Side-chain swaps in a nanobody designed against RecX

The target was the regulatory protein RecX from Lachnospiraceae, or possibly one domain of it. The site lay mainly on helices and two adjoining loops, and it mixed nonpolar and aromatic side chains with several charged ones.

Target sequence: MTVTDITEISKKKSKVFLDTDLCFALYKSELRTYRIEKNAEISQECYDTLMNEVLLKRAKLRCMNLLKSRDYTEYQLRIKLRQGVYPEEIIDAAIAYVASYGYVNDFRYAQNYIEYAGNTKSRRQIENSLASKGVSKDTIEHAYEQCSEEDSVTAEEELIHRLLEKKHFDREHATYEECQKMIGFLYRRGFVPDKIYKAVGRCEE

Starting nanobody (VHH) sequence: EVQLVESGGGLVQTGDSLRLSCAASGSTSDIFQMAWFRQAPGKQRELVARVILRGYIDYADFAKVRFTISRDTAKQTVYLQMSSLRPEDTAVYYCAVDVLLPEYWGQGTQVTVSS

The two are predicted to dock like this:
Amino acid sequence: MTVTDITEISKKKSKVFLDTDLCFALYKSELRTYRIEKNAEISQECYDTLMNEVLLKRAKLRCMNLLKSRDYTEYQLRIKLRQGVYPEEIIDAAIAYVASYGYVNDFRYAQNYIEYAGNTKSRRQIENSLASKGVSKDTIEHAYEQCSEEDSVTAEEELIHRLLEKKHFDREHATYEECQKMIGFLYRRGFVPDKIYKAVGRCEE
Amino acid sequence: EVQLVESGGGLVQTGDSLRLSCAASGSTSDIFQMAWFRQAPGKQRELVARVILRGYIDYADFAKVRFTISRDTAKQTVYLQMSSLRPEDTAVYYCAVDVLLPEYWGQGTQVTVSS
Repeated sequence: MTVTDITEISKKKSKVFLDTDLCFALYKSELRTYRIEKNAEISQECYDTLMNEVLLKRAKLRCMNLLKSRDYTEYQLRIKLRQGVYPEEIIDAAIAYVASYGYVNDFRYAQNYIEYAGNTKSRRQIENSLASKGVSKDTIEHAYEQCSEEDSVTAEEELIHRLLEKKHFDREHATYEECQKMIGFLYRRGFVPDKIYKAVGRCEE
Repeated sequence: EVQLVESGGGLVQTGDSLRLSCAASGSTSDIFQMAWFRQAPGKQRELVARVILRGYIDYADFAKVRFTISRDTAKQTVYLQMSSLRPEDTAVYYCAVDVLLPEYWGQGTQVTVSS
């Protein structure tokens, strides 16, 4: 296989293009070590070394360095690795490695997020956020199935009451207009009508 | 490099408790996992329990109720508290540490549970 182009990404890194339509980033020191130049032929042995001993190890290290500081979803790691110009096969292998040891785990991520965010966000808000982070619908549903029904109901009702307190809503002295505004506010935040009416009451003249 | 020293194995009776220790030394700043594995005669090595990043713990099904893993981060030491031991728990218990590559293993400590 032949190097068709090399373009600079930064002072230290270059993007290497092969005649197989594959591209990846190497440090300039690696270009010298492996004699990677425009129009140079790359042996199968050199290619295998670049993929398995240089790029794969570097991608694994990148994932682990990210995971050292906080949890990520598999999708978030994939996005980070794409920014580093790794081939998709290398990205797949690096993510599979960190997943096989439990260093990344979308179900655990969802459980922790539900527990943490349940004090400040409705279930619908949490589901939307998890989906935007690349957690599958089935994983989200499974994470909620593991939560106690009583704990989930209690947390959401307490969240509604906390929001009412923050808005200085006085159920006993609220005007019709104040009640209607509050019901609309809670409805738009994704709370279910039954819980809204339980907390706010019926706004009657 | 990481060096591992296991201790706490021995001969005990059914129903007894035993605490295994594994101390890690050397280049320990980048440890991602500390784990216990075991290998009974004629069987494959199997995970018992592990502590991974941010203190997440993973147990094999057979260990969930009777065994407890813990880590002393200051000493870089992992412990396996084994309770209600049975003859089926007889094995060599190995400590393992992952620092990306390579993975490091202890020499193993023998646990023998008599009837």

Residues were numbered sequentially along each chain, without an antibody scheme. All structures and binding effects were computed, and none was measured in an experiment. Each step altered the parent, meaning the best design up to that point.

Step 1. Swapping binder arginine 54 to proline, in CDR2, was predicted to diminish binding greatly. Arg54 had hydrogen-bonded to the backbone of target Leu67 and Lys68, rested against target Arg70 and Asp71, and formed a salt bridge with the latter. The variant could not be placed reliably on the target. Proline has neither a charge nor a hydrogen-bond donor, and it may also have distorted the loop. The starting design remained the parent.

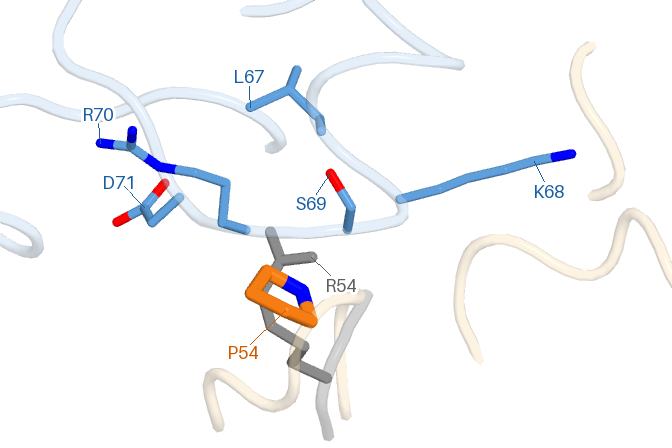
Arginine 54 to proline near target Leu67, Lys68, Arg70 and Asp71, with the old side chain in gray, the new one in orange and target residues in blue. Here and below, any dashes link polar atoms that lie close in one sampled model; only those that persist from model to model count as bonds in the text.

Step 2. Isoleucine 52 to methionine and arginine 54 to lysine in CDR2, with leucine 100 to isoleucine in CDR3, were expected to reduce affinity sharply. Binder Ile52 had lain against target Gly102 and Tyr103, and binder Leu100 against target Leu61. No dependable complex emerged, and the swaps were dropped. Lysine keeps arginine's charge but cannot spread hydrogen bonds as widely, although any of the three swaps could have been responsible.

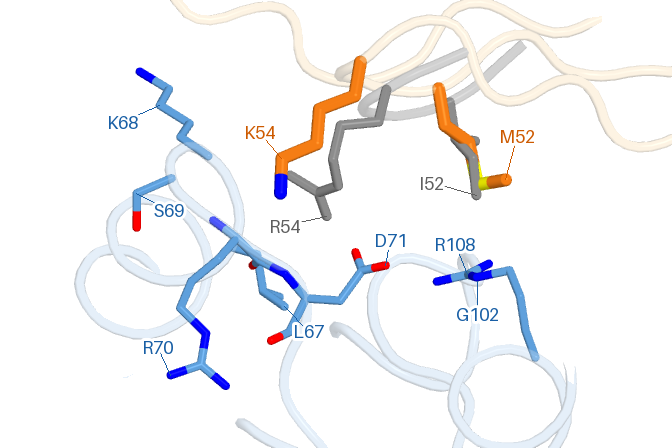
Arginine 54 to lysine and isoleucine 52 to methionine, with target Leu67 through Asp71, Gly102 and Arg108.

Step 3. Arginine 54 to asparagine was paired with aspartate 98 to proline in CDR3, and the pair was predicted to diminish binding severely. Binder Asp98 had hydrogen-bonded to target Tyr103. The variant's position was uncertain, but proline could not supply that side-chain bond, and a neutral Asn54 could not form the salt bridge to target Asp71. Neither swap was kept.

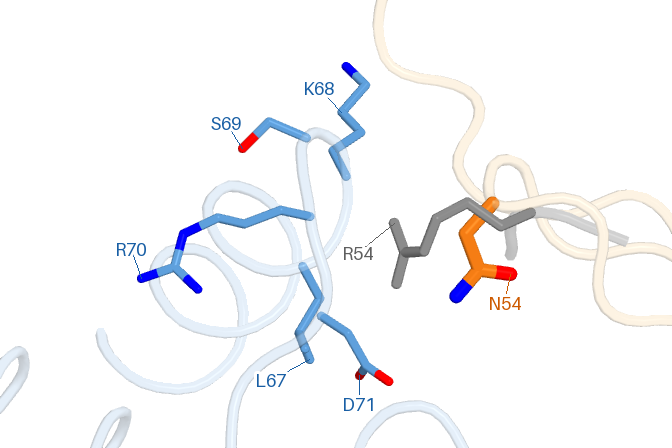
Arginine 54 to asparagine beside target Leu67 through Asp71.

Step 4. Phenylalanine 32 to glutamate in CDR1, leucine 53 to arginine in CDR2 and leucine 100 to asparagine were together expected to reduce affinity greatly. Binder Phe32 had contacted target Met64, Lys68 and Tyr103, while the two leucines had met target Leu67 and Leu61, respectively. No reliable binding arrangement was found, plausibly because three nonpolar side chains became polar or charged at once. The parent was unchanged.

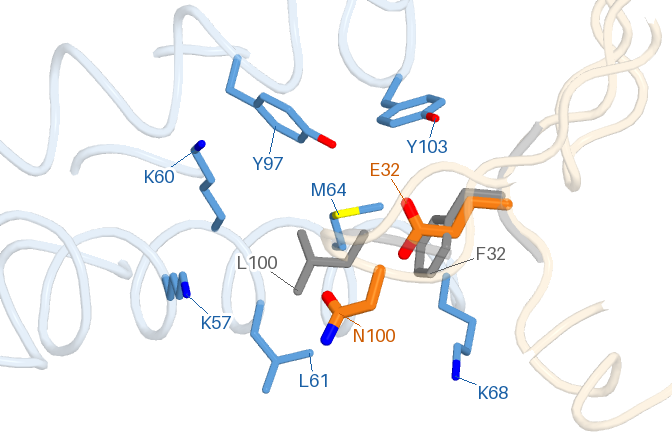
Leucine 100 to asparagine and phenylalanine 32 to glutamate, overlaid on the parent's pose near target Leu61, Met64, Lys68 and Tyr103.

Step 5. On its own, phenylalanine 32 to leucine was predicted to diminish binding, and it was discarded. The modelled complex was too uncertain to show new contacts. Leucine is still hydrophobic, so its shorter, branched shape may have spanned the space between target Met64 and Tyr103 less well.

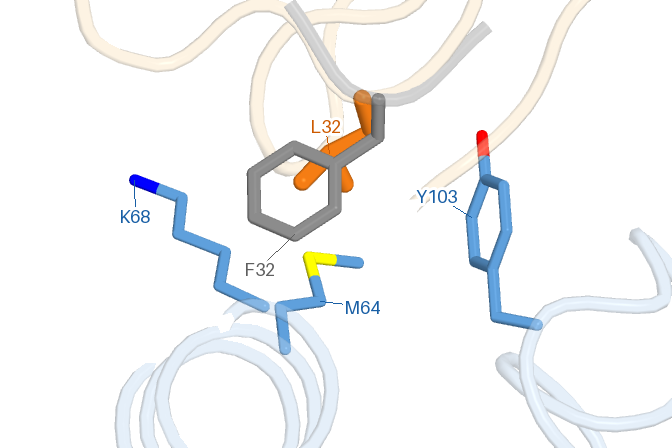
Phenylalanine 32 to leucine among target Met64, Lys68 and Tyr103.

Step 6. With arginine 54 changed to glycine, affinity was expected to be much reduced. The variant had no well-defined placement and was set aside. Removing the side chain presumably gave up its contacts with target Leu67, Lys68, Arg70 and Asp71, and may have loosened CDR2.

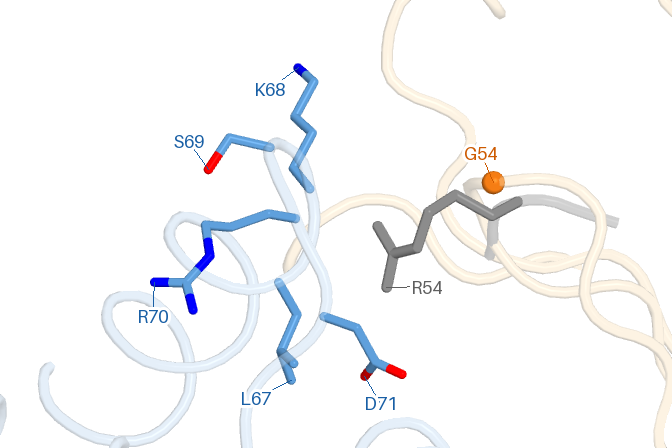
Arginine 54 to glycine alongside target Leu67 through Asp71.

Step 7. Glutamine 33 to tryptophan in CDR1, with leucine 53 to isoleucine and tyrosine 56 to glutamate in CDR2, was predicted to diminish binding steeply. Binder Gln33 had touched target Tyr103. Binder Tyr56 had hydrogen-bonded to target Asp71 and Asn112 and leaned on target Asp71 and Arg108. Glutamate might repel that aspartate, and tryptophan might crowd the interface, but with three swaps and no trustworthy structure the cause stayed open. The parent was retained.

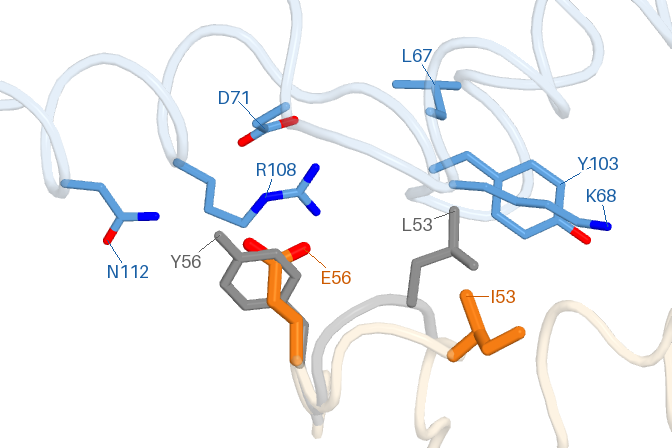
Tyrosine 56 to glutamate and leucine 53 to isoleucine, with target Leu67, Asp71, Tyr103, Arg108 and Asn112.

Step 8. Arginine 54 to histidine and leucine 100 to phenylalanine were expected to leave affinity about the same. Binder His54 kept the bond to the backbone of target Leu67 and the contact with target Arg70, but lost those with target Lys68 and Asp71. Binder Phe100 reached target Lys60, Met64 and Tyr97 as well as Leu61. Elsewhere, binder Arg50 gained a bond to the backbone of target Tyr101, and binder Leu53 met target Tyr103. These gains may have offset the lost salt bridge. The variant did not replace the parent.

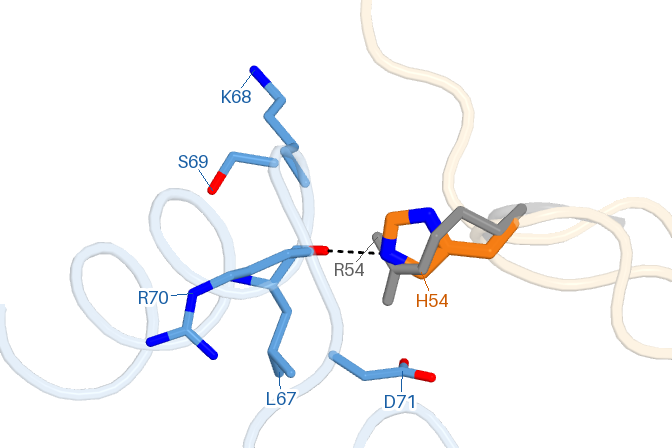
Arginine 54 to histidine next to target Leu67 through Asp71.

Step 9. Glutamine 33 to leucine, with aspartate 98 to asparagine and leucine 101 to isoleucine in CDR3, was predicted to boost binding. Binder Leu33 lay against target Tyr101 as well as Tyr103, and binder Asn98 kept the hydrogen bond to the latter. Binder Ile101 contacted target Leu61, whereas the leucine had touched target Lys57. A nonpolar side chain against two aromatic rings was a plausible benefit, though no swap was isolated. All three entered the new parent.

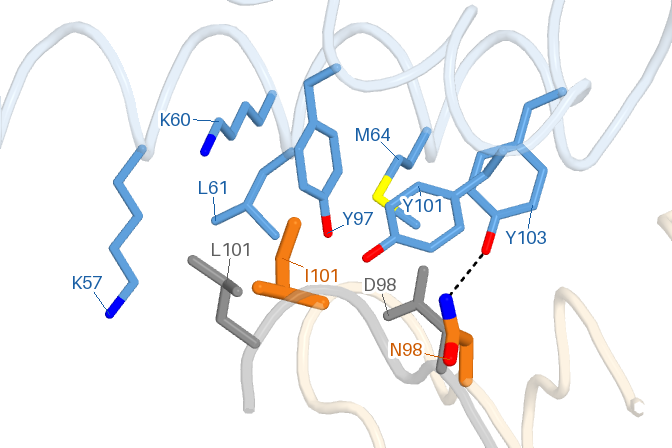
Leucine 101 to isoleucine and aspartate 98 to asparagine, with target Lys57, Leu61, Tyr97, Tyr101 and Tyr103.

Step 10. Two CDR1 swaps, aspartate 30 to arginine and leucine 33 to threonine, were expected to reduce affinity by a wide margin. Binder Asp30 had formed a salt bridge with target Lys68, which arginine would tend to repel. Threonine also offered less nonpolar surface to target Tyr101 and Tyr103. Either effect could have contributed, but the variant gave no credible complex and was not carried forward.

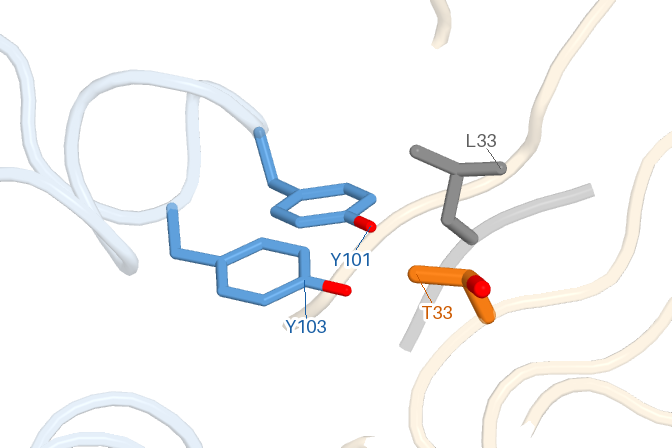
Leucine 33 to threonine beside target Tyr101 and Tyr103.

Step 11. Changing binder isoleucine 101 back to leucine was expected to enhance affinity. Isoleucine had touched only target Leu61, whereas leucine now reached target Lys57, Lys60, Leu61, Met64 and Tyr97. Branching farther from the backbone probably suited this helical surface, where the lysine stems also offer nonpolar contact. The variant became the parent, and the result suggested that the gain in step 9 had come from binder position 33, 98 or both.

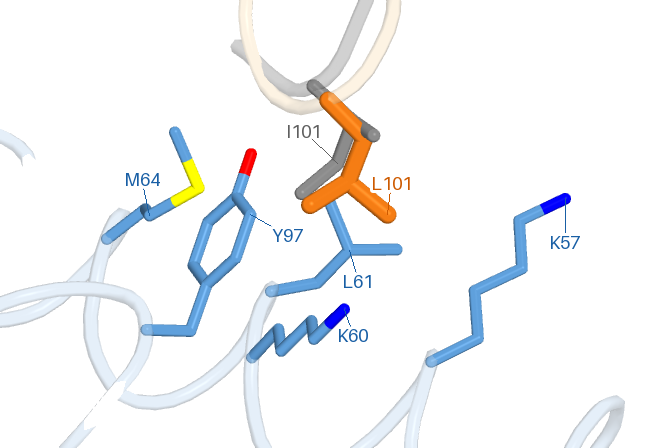
Isoleucine 101 to leucine among target Lys57, Lys60, Leu61, Met64 and Tyr97.

Step 12. Phenylalanine 32 to methionine and asparagine 98 to arginine left predicted binding essentially unchanged. Binder Met32 kept the contacts with target Met64, Lys68 and Tyr103. Binder Arg98 traded the bond to target Tyr103 for bonds to target Tyr97 and Tyr101, also resting on the latter. Binder Leu100 gained contact with target Met64, while binder Glu103 lost its bond to target Tyr101. Gains and losses appeared to balance, and the parent stood.

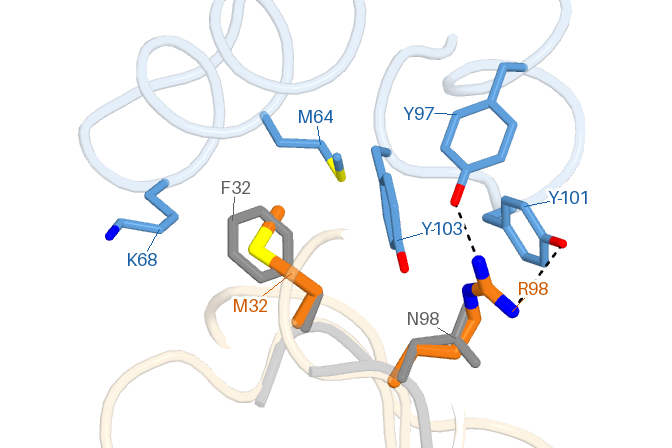
Phenylalanine 32 to methionine and asparagine 98 to arginine, with target Met64, Lys68, Tyr97, Tyr101 and Tyr103.

Step 13. The single swap of phenylalanine 32 to tyrosine was predicted to diminish binding greatly and was not kept. The ring still met target Met64, Lys68 and Tyr103. Binder Arg54 lost its bond to the backbone of target Lys68, and binder Leu101 lost contact with target Lys57 and Lys60, while binder Leu53 and Leu100 gained contacts. These mixed shifts did not explain so large a loss. The added hydroxyl may have been costly to bury.

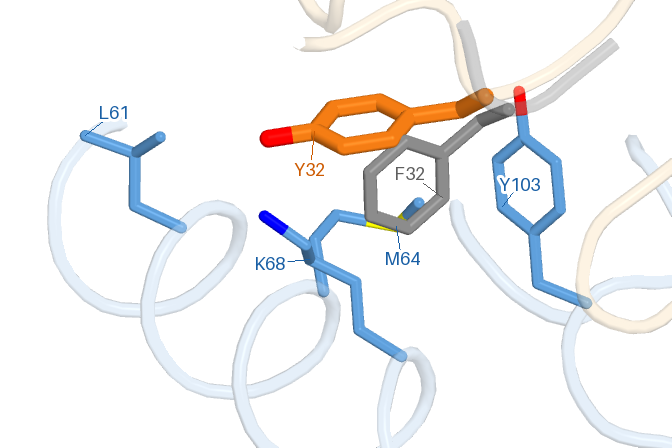
Phenylalanine 32 to tyrosine near target Leu61, Met64, Lys68 and Tyr103.

Step 14. In CDR3, asparagine 98 to aspartate and glutamate 103 to glutamine were expected to reduce affinity sharply. Local contacts did not account for this, since binder Asp98 bonded to target Tyr97 and Tyr103, and binder Gln103 kept the bond to target Tyr101. Farther away, binder Arg50 lost its bond to the backbone of target Ser100, and binder Arg54 lost those to the backbone of target Lys68 and Arg70. Relocating the negative charge may have shifted how the nanobody sat. Both swaps were dropped.

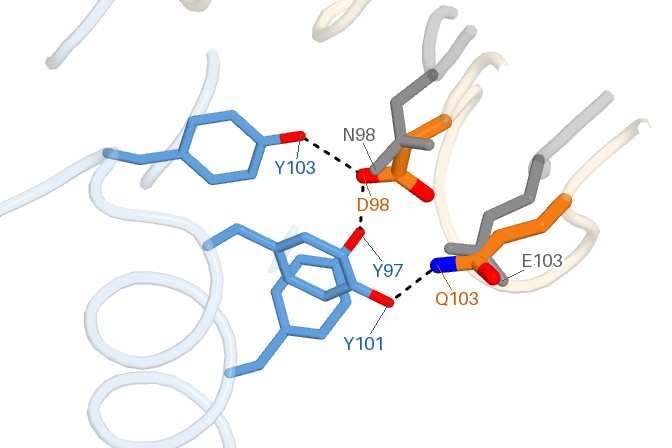
Asparagine 98 to aspartate and glutamate 103 to glutamine, with target Tyr97, Tyr101 and Tyr103.

Step 15. Phenylalanine 32 to methionine and leucine 33 to methionine were jointly predicted to boost binding. Binder Met32 contacted target Met64 and Tyr103 but no longer Lys68, and binder Met33 stayed against target Tyr101 and Tyr103. Binder Leu53 gained contact with target Tyr103, as did binder Leu100 with target Met64. Binder Arg54 lost its bond to the backbone of target Arg70 and its packing against target Asp71, but kept the salt bridge. The flexible methionines may have let the nonpolar surfaces settle together more closely. Both were kept.

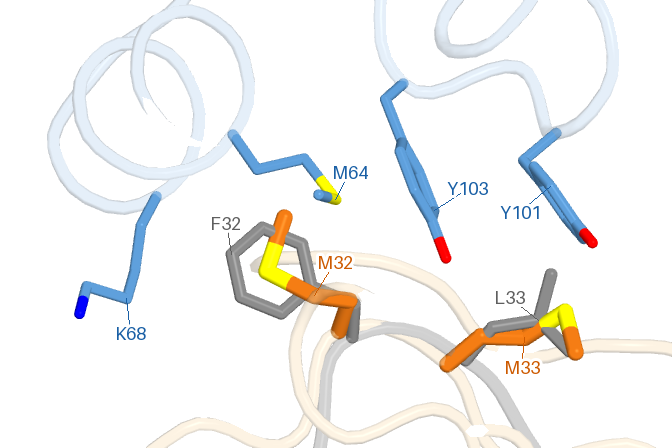
Phenylalanine 32 and leucine 33, each swapped to methionine, with target Met64, Lys68, Tyr101 and Tyr103.

The design from step 15 was the best overall. It differed from the start at Met32, Met33 and Asn98, which together were expected to enhance affinity greatly, and its interface was modelled with confidence.

Final sequence: EVQLVESGGGLVQTGDSLRLSCAASGSTSDIMMMAWFRQAPGKQRELVARVILRGYIDYADFAKVRFTISRDTAKQTVYLQMSSLRPEDTAVYYCAVNVLLPEYWGQGTQVTVSS

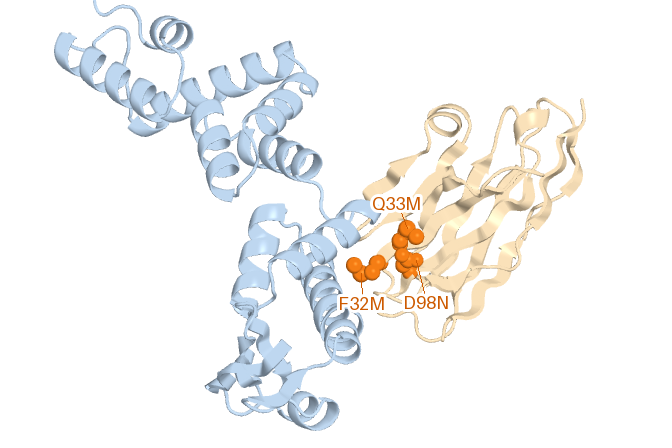
The whole final complex, with the target in pale blue, the binder in pale orange and side chains that differ from the start as orange spheres.

Overall, the predictions favored a nonpolar center flanked by polar anchors. They favored methionines at binder positions 32 and 33, over target Met64, Tyr101 and Tyr103, and leucine rather than isoleucine at binder position 101, along the helix bearing target Leu61. Binder Ile52, Leu53 and Leu100 completed this surface, and binder Asn98 supplied a neutral hydrogen-bond partner for target Tyr103. The anchors were binder Arg54 and Tyr56 around target Asp71, binder Asp30 opposite target Lys68, and binder Arg50 on the backbone of target Ser100 and Tyr101. Of these anchors, only Arg54 was varied alone, and histidine was tolerated there in the company of binder Phe100.

The predictions disfavored proline or glycine at binder position 54 and leucine or tyrosine at position 32. On the weaker evidence of combined swaps, they also argued against making the nonpolar center polar, placing like charges opposite target Lys68 or Asp71, and pairing binder Asp98 with Gln103.